# A minibinder against a Dermabacter endonuclease domain-containing protein

The surface this binder covers is an exposed strand of the target, the loops at either end of it, and the nearby C-terminal tail. The target is an endonuclease domain-containing protein from Dermabacter, possibly just one domain of it. Every binding verdict here rests on predicted structures, so structures and outcomes alike are computed, not measured.

Target sequence: MSKKKARIIGVPGSRSDSGSESALAFRLRKLKLEFAQQVWIRDVGRVDILVGQSLVIELDSWQHHQADRKAYHRDRERDAVLIARGYTVVRLAYAHVFFDWQKYEALLRGYIKRRLHKRPVRAW

Starting binder, 86 residues: SLLIKLIKEKLKELGKNGIELKEFEEKEDGSLIITLETEKSEDEVAEDILKEVEKAEEESGDPDVRIPIIAFIEKNGKKKKVHILN

In silico complex, binder last:
């Protein structure tokens, strides 16, 4: 119960985004991964995390995703563009980062072993 | 290269739109490091940079060249680093 209803701040703004993104960045640093934040990609906009050159990690807000149909459609449109260009897109829920990280750390290590972060991507 | 020269020219023209190019460096790996002074948001600056890079690509005939850009956006003496992929 409480894990799925953990207080994920769904209020628009930097506080909920920066807190979750900072936690994810901290965990990625522990994995010794090369990644960037504040990344803009042509025709996509800003992505949360880019690992290597081709692995995009997006951190979803449960509240905004469920309540905002416009945000839901934008996410699907952005994902389609990223995938078409050769990016691997991983969407993590807030709860995954804070409550189930060991499981998702193992998944990310598998992606890195398969070099999904080192694939060519198309410009534009 | 021609593309890099065209990108620099296009970025200088952003000065007419309140985005002043202060530094422009080409790294050995072919990426660019730039410094811009502006009051515009990071989103607006990133979009403007991408539009100008697209124009430079069209003029150069290099549609598949990827040049990563690290931009330092300076406002009131403070810099913020952003990554721009085209």
């Amino acid at each position: 119960m409480s894990k799925k209803k953990a207080r994920i701040i769904g209020v628009p703004g930097s506080r909920s985004d920066s807190g979750s993104e900072s936690a994810l960045a901290f965990r990625l640093r522990k994995l010794k991964l090369e990644f960037a934040q504040q990344v803009w990609i042509r025709d996509v906009g800003r992505v949360d995390i880019l690992v290597g050159q081709s692995l995009v990690i997006e951190l979803d807000s449960w509240q905004h995703h469920q309540a905002d149909r416009k945000a839901y459609h934008r996410d699907r449109e952005r994902d389609a563009v990223l995938i078409a260009r050769g990016y691997t897109v991983v969407r993590l829920a807030y709860a995954h980062v804070f409550f189930d990280w060991q499981k998702y750390e193992a998944l990310l290590r598998g992606y890195i072993k398969r070099r999904l972060h080192k694939r060519p991507v198309r410009a534009w | 290269s021609l593309l890099i020269k065209l990108i620099k020219e296009k970025l200088k023209e952003l000065g007419k739109n309140g985005i002043e190019l202060k530094e422009f460096e080409e790294k050995e790996d072919g990426s660019l490091i730039i410094t811009l002074e502006t009051e515009k948001s990071e989103d607006e600056v990133a979009e403007d940079i991408l539009k100008e890079v697209e124009k430079a690509e069209e003029e150069s005939g290099d549609p598949d060249v990827r040049i990563p850009i690290i931009a330092f956006i300076e406002k009131n003496g403070k810099k913020k680093k952003v990554h721009i992929l085209n």

At the outset, the binder's fourth strand pairs with target Gln38, Trp40 and Arg42 through backbone hydrogen bonds. Its second helix lies over target Trp40 and Arg42, and a loop reaches the tail, Val121 to Trp124. Swaps always refer to the binder, and each mutant is compared with the parent, meaning the best design so far.

## The helix, the pairing strand and the tail-facing loop

Should E54K and V82I be made, predicted recognition of the target improves. On the binder's strand, Ile82 keeps valine's contacts with target Gln38 and Trp40, and its extra carbon may fill that space better. On the helix, Lys54 only grazes target Arg42, where glutamate rested against it. Binder Lys80 also picks up target Gln38, and binder Asn86 picks up Arg42. Neither swap can take sole credit, and both go into the parent.

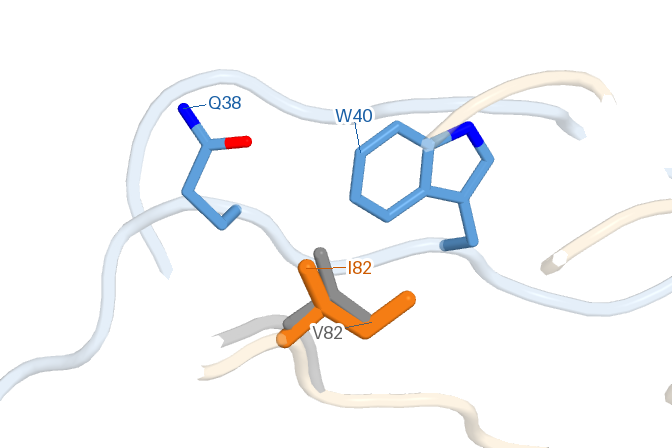
V82I beside target Gln38 and Trp40, with the old side chain gray, the new one orange and target residues blue. Throughout, dashed lines are the polar contacts of just the one model drawn; the discussion ignores those that don't recur across predictions.

R66Y with I84E, applied to this parent, yields a far looser binder in the prediction, with no reliable placement on the target. In the parent, loop residue Arg66 lies against target Val121 and Ala123, while strand residue Ile84 hardly meets target Trp40. A charge at 84 might unsettle the binder's own packing, but either swap could be responsible.

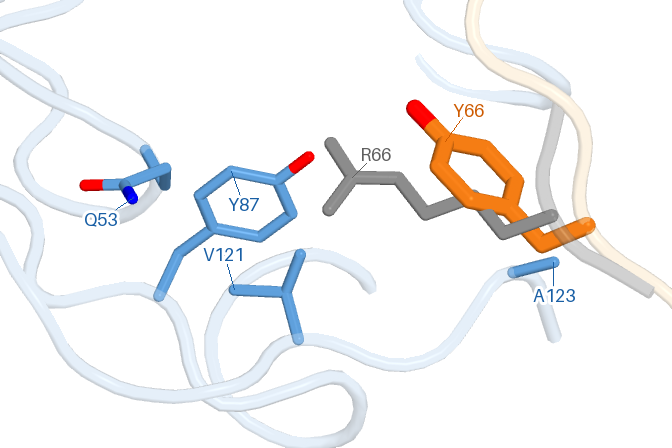
R66Y, laid onto the parent's pose, with target Gln53, Tyr87, Val121 and Ala123.

The D43Y/I82T mutant's predicted binding falls far below the parent's, and it too has no dependable pose. The swaps remove binder Asp43, which hydrogen-bonds to target Trp40, and put a smaller, polar residue where Ile82 meets target Gln38 and Trp40. Disturbing two partners of the same ring plausibly costs too much.

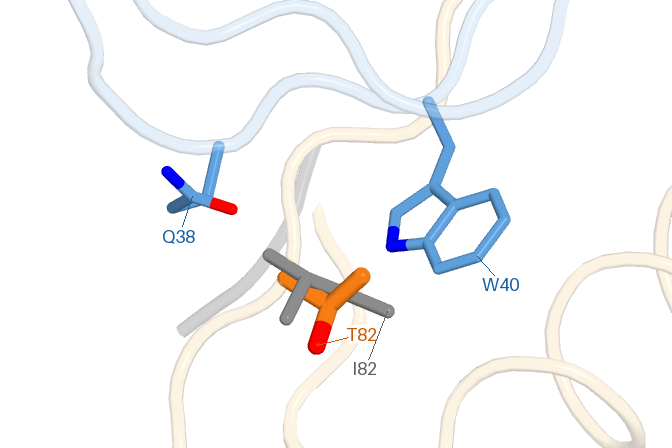
I82T with target Gln38 and Trp40.

As for D64S with R66I, the pair improves predicted affinity. Ile66 covers target Val121 and Ala123, as arginine did, and adds Arg122. A branched hydrocarbon should suit those nonpolar neighbors, and it removes a positive charge near an arginine. Ser64 only brushes target Ala123 and Trp124, whereas aspartate leaned on Trp124. Binder Asn86 trades its contact with target Arg42 for a backbone hydrogen bond to target Arg85. Both swaps are carried forward.

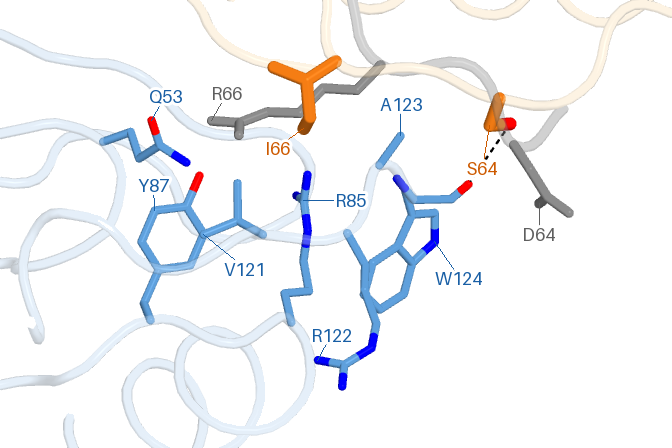
R66I and D64S with target Arg85, Tyr87 and the tail from Val121 to Trp124.

## Around target Val39 and Trp40

For the E42K/L85F mutant, the modelled strength of binding shrinks sharply. Lys42 on the helix still touches target Trp40, as glutamate did. Phe85 keeps leucine's backbone bonds to target Trp40 and Arg42, but its side chain meets Ile41 and Leu50 instead of Val39 and Ile41. Binder His83 also loses its backbone bond to target Gln38, so the ring may be prying the paired strands apart.

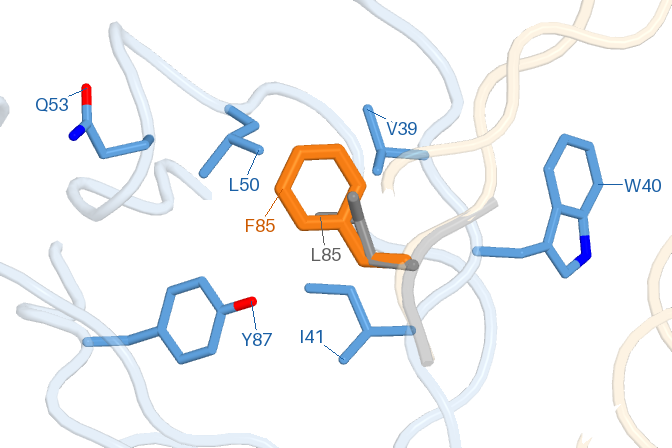
L85F among target Val39, Trp40, Ile41 and Leu50.

If A46G and I84V are made, binding is likely to be much poorer. Binder Ala46 rests on target Trp40, and glycine can scarcely reach it. Binder Val84, Glu47 and Leu50 now meet the ring, and Leu50 also reaches target Ile41, but Glu42 loses its contact and Asp43 its hydrogen bond. My reading is that trimming both side chains lets the helix slip around the tryptophan, and the new contacts do not compensate.

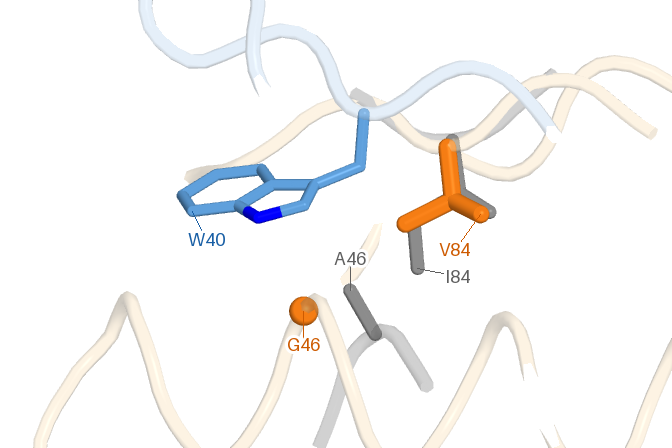
A46G and I84V around target Trp40.

Should S64A and I84P be made, predicted recognition deteriorates badly, leaving no credible pose. Binder Ser64 has only a faint contact with the target's tail, as Ile84 does with target Trp40. Proline is the likelier culprit, since it lacks a backbone NH and fits poorly in the middle of a strand.

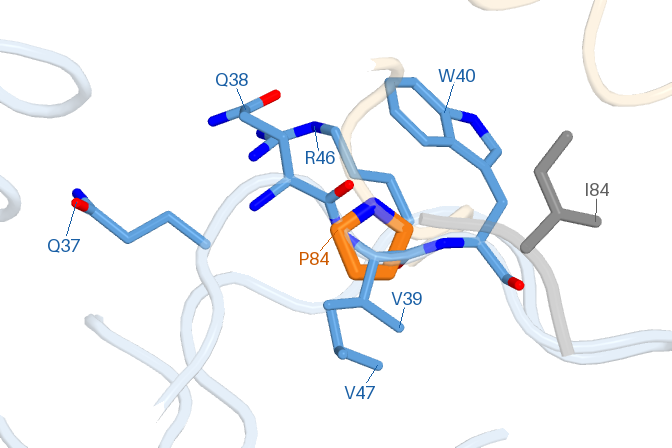
I84P, laid onto the parent's pose, with target Gln37 to Trp40, Arg46 and Val47.

## The tail at target Trp124

T35I with S64K yields a tighter predicted binder. Where serine only skimmed the tail, Lys64 lies along target Trp124 and hydrogen-bonds to its backbone. That suits lysine, with its long hydrocarbon stem and terminal amine. Binder Glu57 also gains Trp124, and Lys54 settles against target Arg42 despite their like charges, while Ile66 lets go of target Arg122. Position 35, on the binder's second strand, has no lasting target contact before or after, though an effect through the fold is possible. The parent takes both swaps.

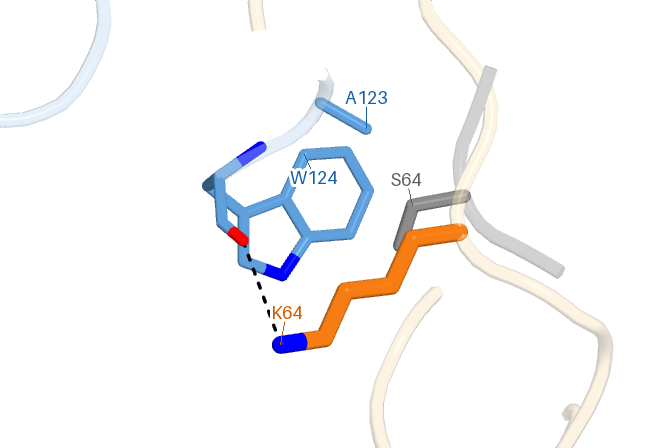
S64K with target Ala123 and Trp124.

## Both sides of the paired strands

The E42M/I82Y mutant is predicted to underperform the parent. Met42 retains glutamate's contact with target Trp40. Tyr82 also touches that ring but gives up target Gln38, suggesting that a flat aromatic fits less well than isoleucine. Farther off, binder Lys64 loses its hydrogen bond to target Trp124, although Ile66 regains Arg122.

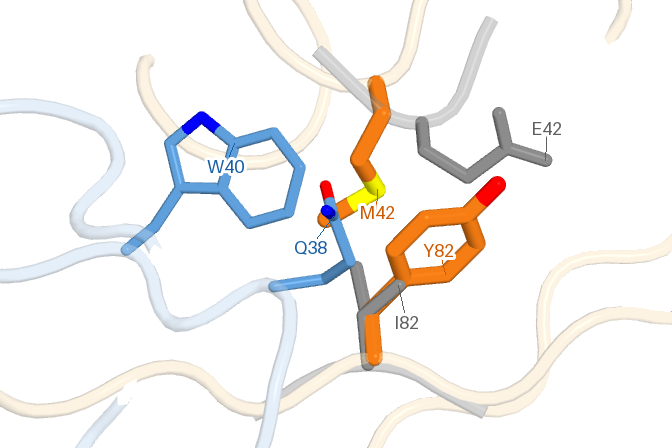
I82Y and E42M with target Gln38 and Trp40.

Note that K81R with L85M greatly weakens predicted affinity. Binder Lys81 barely reaches target Gln38, and arginine makes no consistent contact. Met85 behaves like the earlier phenylalanine, holding its backbone bonds and target Ile41 while exchanging Val39 for target Leu50. The repeat hints that leucine's branched shape matters, and that hydrophobicity alone is not enough.

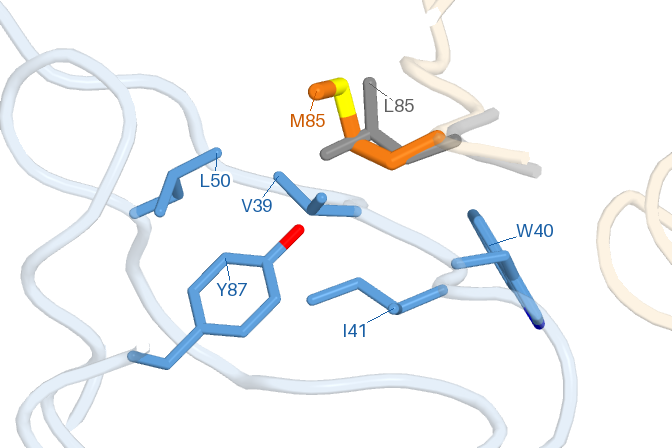
L85M among target Val39, Trp40, Ile41, Leu50 and Tyr87.

For the E42Y/D43E mutant, the computed strength of binding stays about the same. Tyr42 takes over glutamate's contact with target Trp40, while the longer Glu43 loses aspartate's hydrogen bond and hardly touches the ring. Binder Ile66 again reaches target Arg122. Tyrosine may be offsetting the lost bond, which would mean that bond is not indispensable. The parent is unchanged.

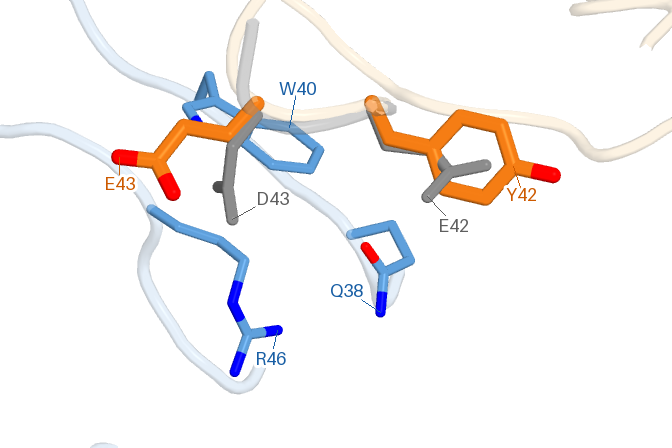
E42Y and D43E with target Gln38, Trp40 and Arg46.

If D43S and L85A are made, binding is expected to be far poorer. Ser43 touches target Trp40 without hydrogen-bonding to it. Ala85 loses leucine's packing on target Val39 and Ile41, along with the backbone bond to Arg42, probably leaving a gap. Binder Lys54 and Glu57 come away from target Arg42 and Trp124, respectively. Binder Glu42 gains a hydrogen bond to Trp40 and a salt bridge to target Arg46, evidently too little to make up the loss.

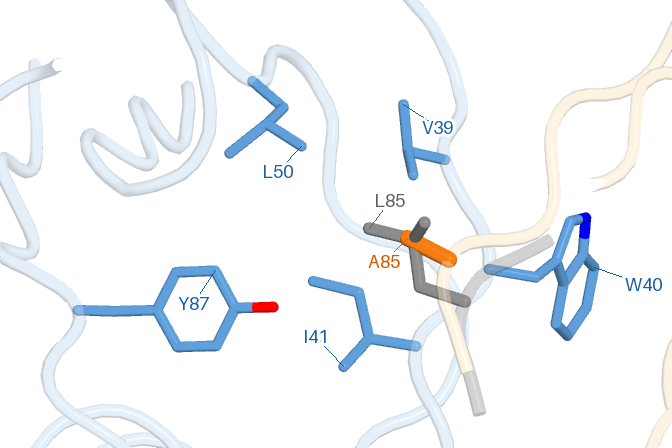
L85A with target Val39, Trp40, Ile41, Leu50 and Tyr87.

Should I82S and I84W be made, predicted recognition drops steeply, and no convincing complex forms. Serine removes most of the side chain that meets target Gln38 and Trp40. Position 84 has little target contact to lose, so tryptophan may instead be crowding the binder's strand against its own helix.

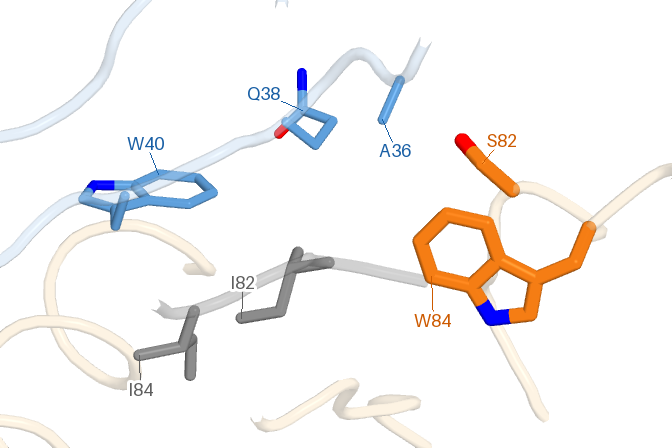
I82S and I84W, laid onto the parent's pose, with target Ala36, Gln38 and Trp40.

## The loops flanking the target strand, and the tail

D43E with K54Q yields a looser binder in the model. Binder Glu43 touches target Trp40 but again lacks the hydrogen bond. In the parent, Lys54 lies against target Arg42 and forms a salt bridge with the target's own Asp43. Glutamine keeps the packing and relieves the like-charge pairing, but forfeits the bridge. Since D43E was tolerated alongside E42Y, the bridge may be the costlier loss, though Tyr42 is absent here too.

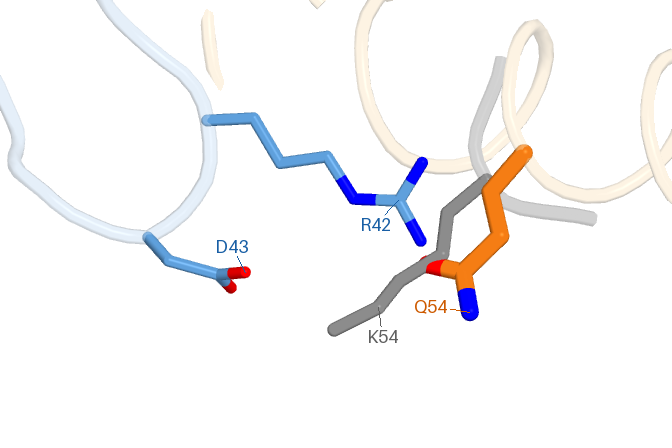
K54Q with target Arg42 and Asp43.

The D43I/H83K mutant's predicted binding trails the parent's by a wide margin. Ile43 touches target Trp40 but cannot hydrogen-bond through its side chain. On the strand, Lys83 keeps target Val39 and the backbone bond to Trp40, yet loses histidine's contact with Ala36 and backbone bond to Gln38. Binder Ile82 also leaves Gln38, which suggests that this end of the pairing frays, and Lys64 loses its bond to the tail. Gains include binder Ile84 against Trp40 and bonds from Glu42 to target Trp40 and Arg46.

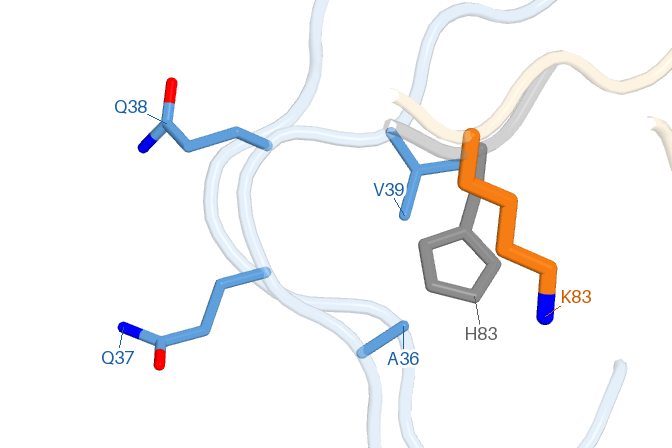
H83K with target Ala36, Gln37, Gln38 and Val39.

As for K54R with I84Y, predicted affinity weakens severely, with no trustworthy pose. Arginine keeps the charge that pairs Lys54 with target Asp43, but puts a bulkier cation beside target Arg42. Tyrosine replaces an isoleucine that only grazes target Trp40. The other swaps at 84 also came with large losses, so I suspect that position, though the contacts cannot settle it.

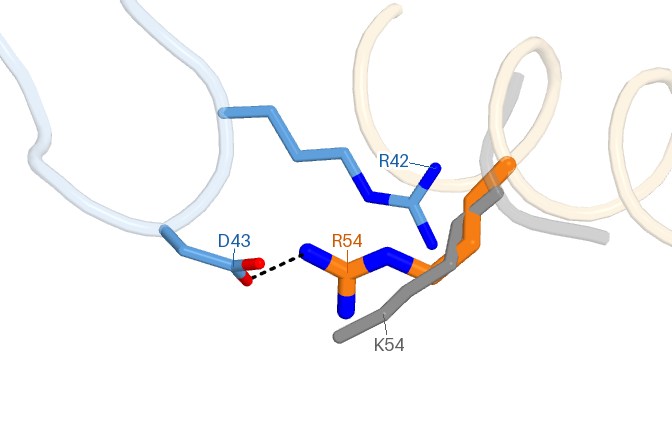
K54R with target Arg42 and Asp43.

For the K64L/I82T mutant, expected binding strength shrinks drastically, and the binder cannot be placed with confidence. Leucine lacks the amine with which Lys64 can bond to the backbone of target Trp124. Threonine again replaces the isoleucine against target Gln38 and Trp40, matching the earlier loss of pose with a different partner swap.

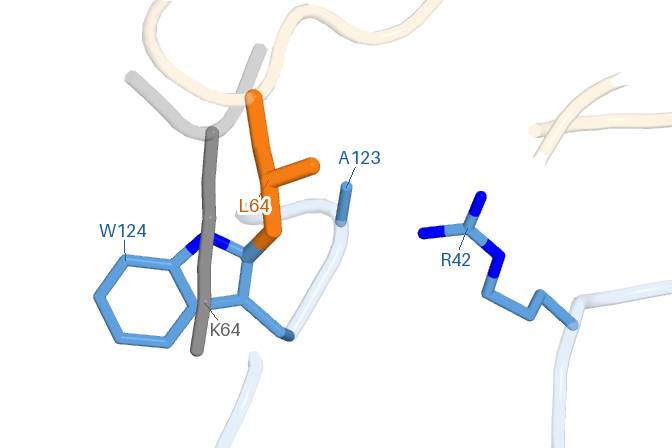
K64L with target Arg42, Ala123 and Trp124.

## What this surface asks of a binder

The best design overall is the T35I/S64K mutant, which differs from the start by T35I, E54K, D64K, R66I and V82I. It is predicted to bind far better than the start, with a confidently modelled interface.

Its sequence: SLLIKLIKEKLKELGKNGIELKEFEEKEDGSLIIILETEKSEDEVAEDILKEVKKAEEESGDPKVIIPIIAFIEKNGKKKKIHILN

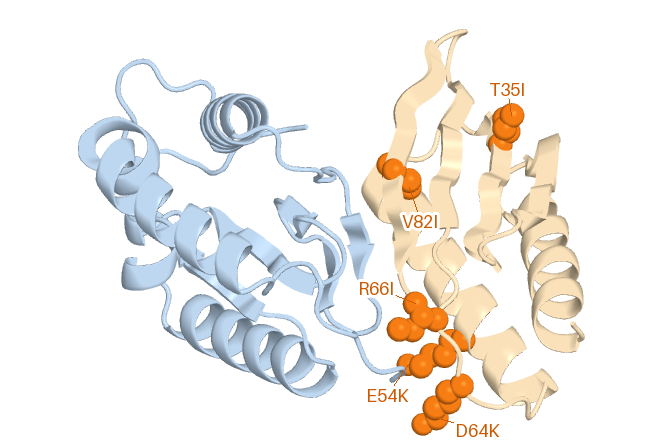
The whole final complex, with the target pale blue, the binder pale orange and side chains that differ from the start as orange spheres.

Every mutant carries two swaps, so preferences at single positions are inferences. The predictions favor an intact strand pairing from target Gln38 to Arg42, with binder His83 against Ala36 and Val39, and branched, nonpolar Leu85 against Val39 and Ile41. Around target Trp40, they favor Ile82, small Ala46 and a short hydrogen-bonding Asp43 on the binder, while position 42 seems more forgiving.

At target Arg42, the favored binder supplies Leu50 for packing and Glu57 for a salt bridge, with Lys54 reaching the neighboring target Asp43. At the tail, it offers nonpolar Ile66 to Val121 and Ala123, and a long hydrogen-bond donor, Lys64, to Trp124.

The predictions argue against small polar or aromatic residues at binder position 82, glycine at 46, lysine at 83, and reshaping Leu85. They also favor keeping Ile84, since every mutant that replaces it fares far worse despite how little it touches the target.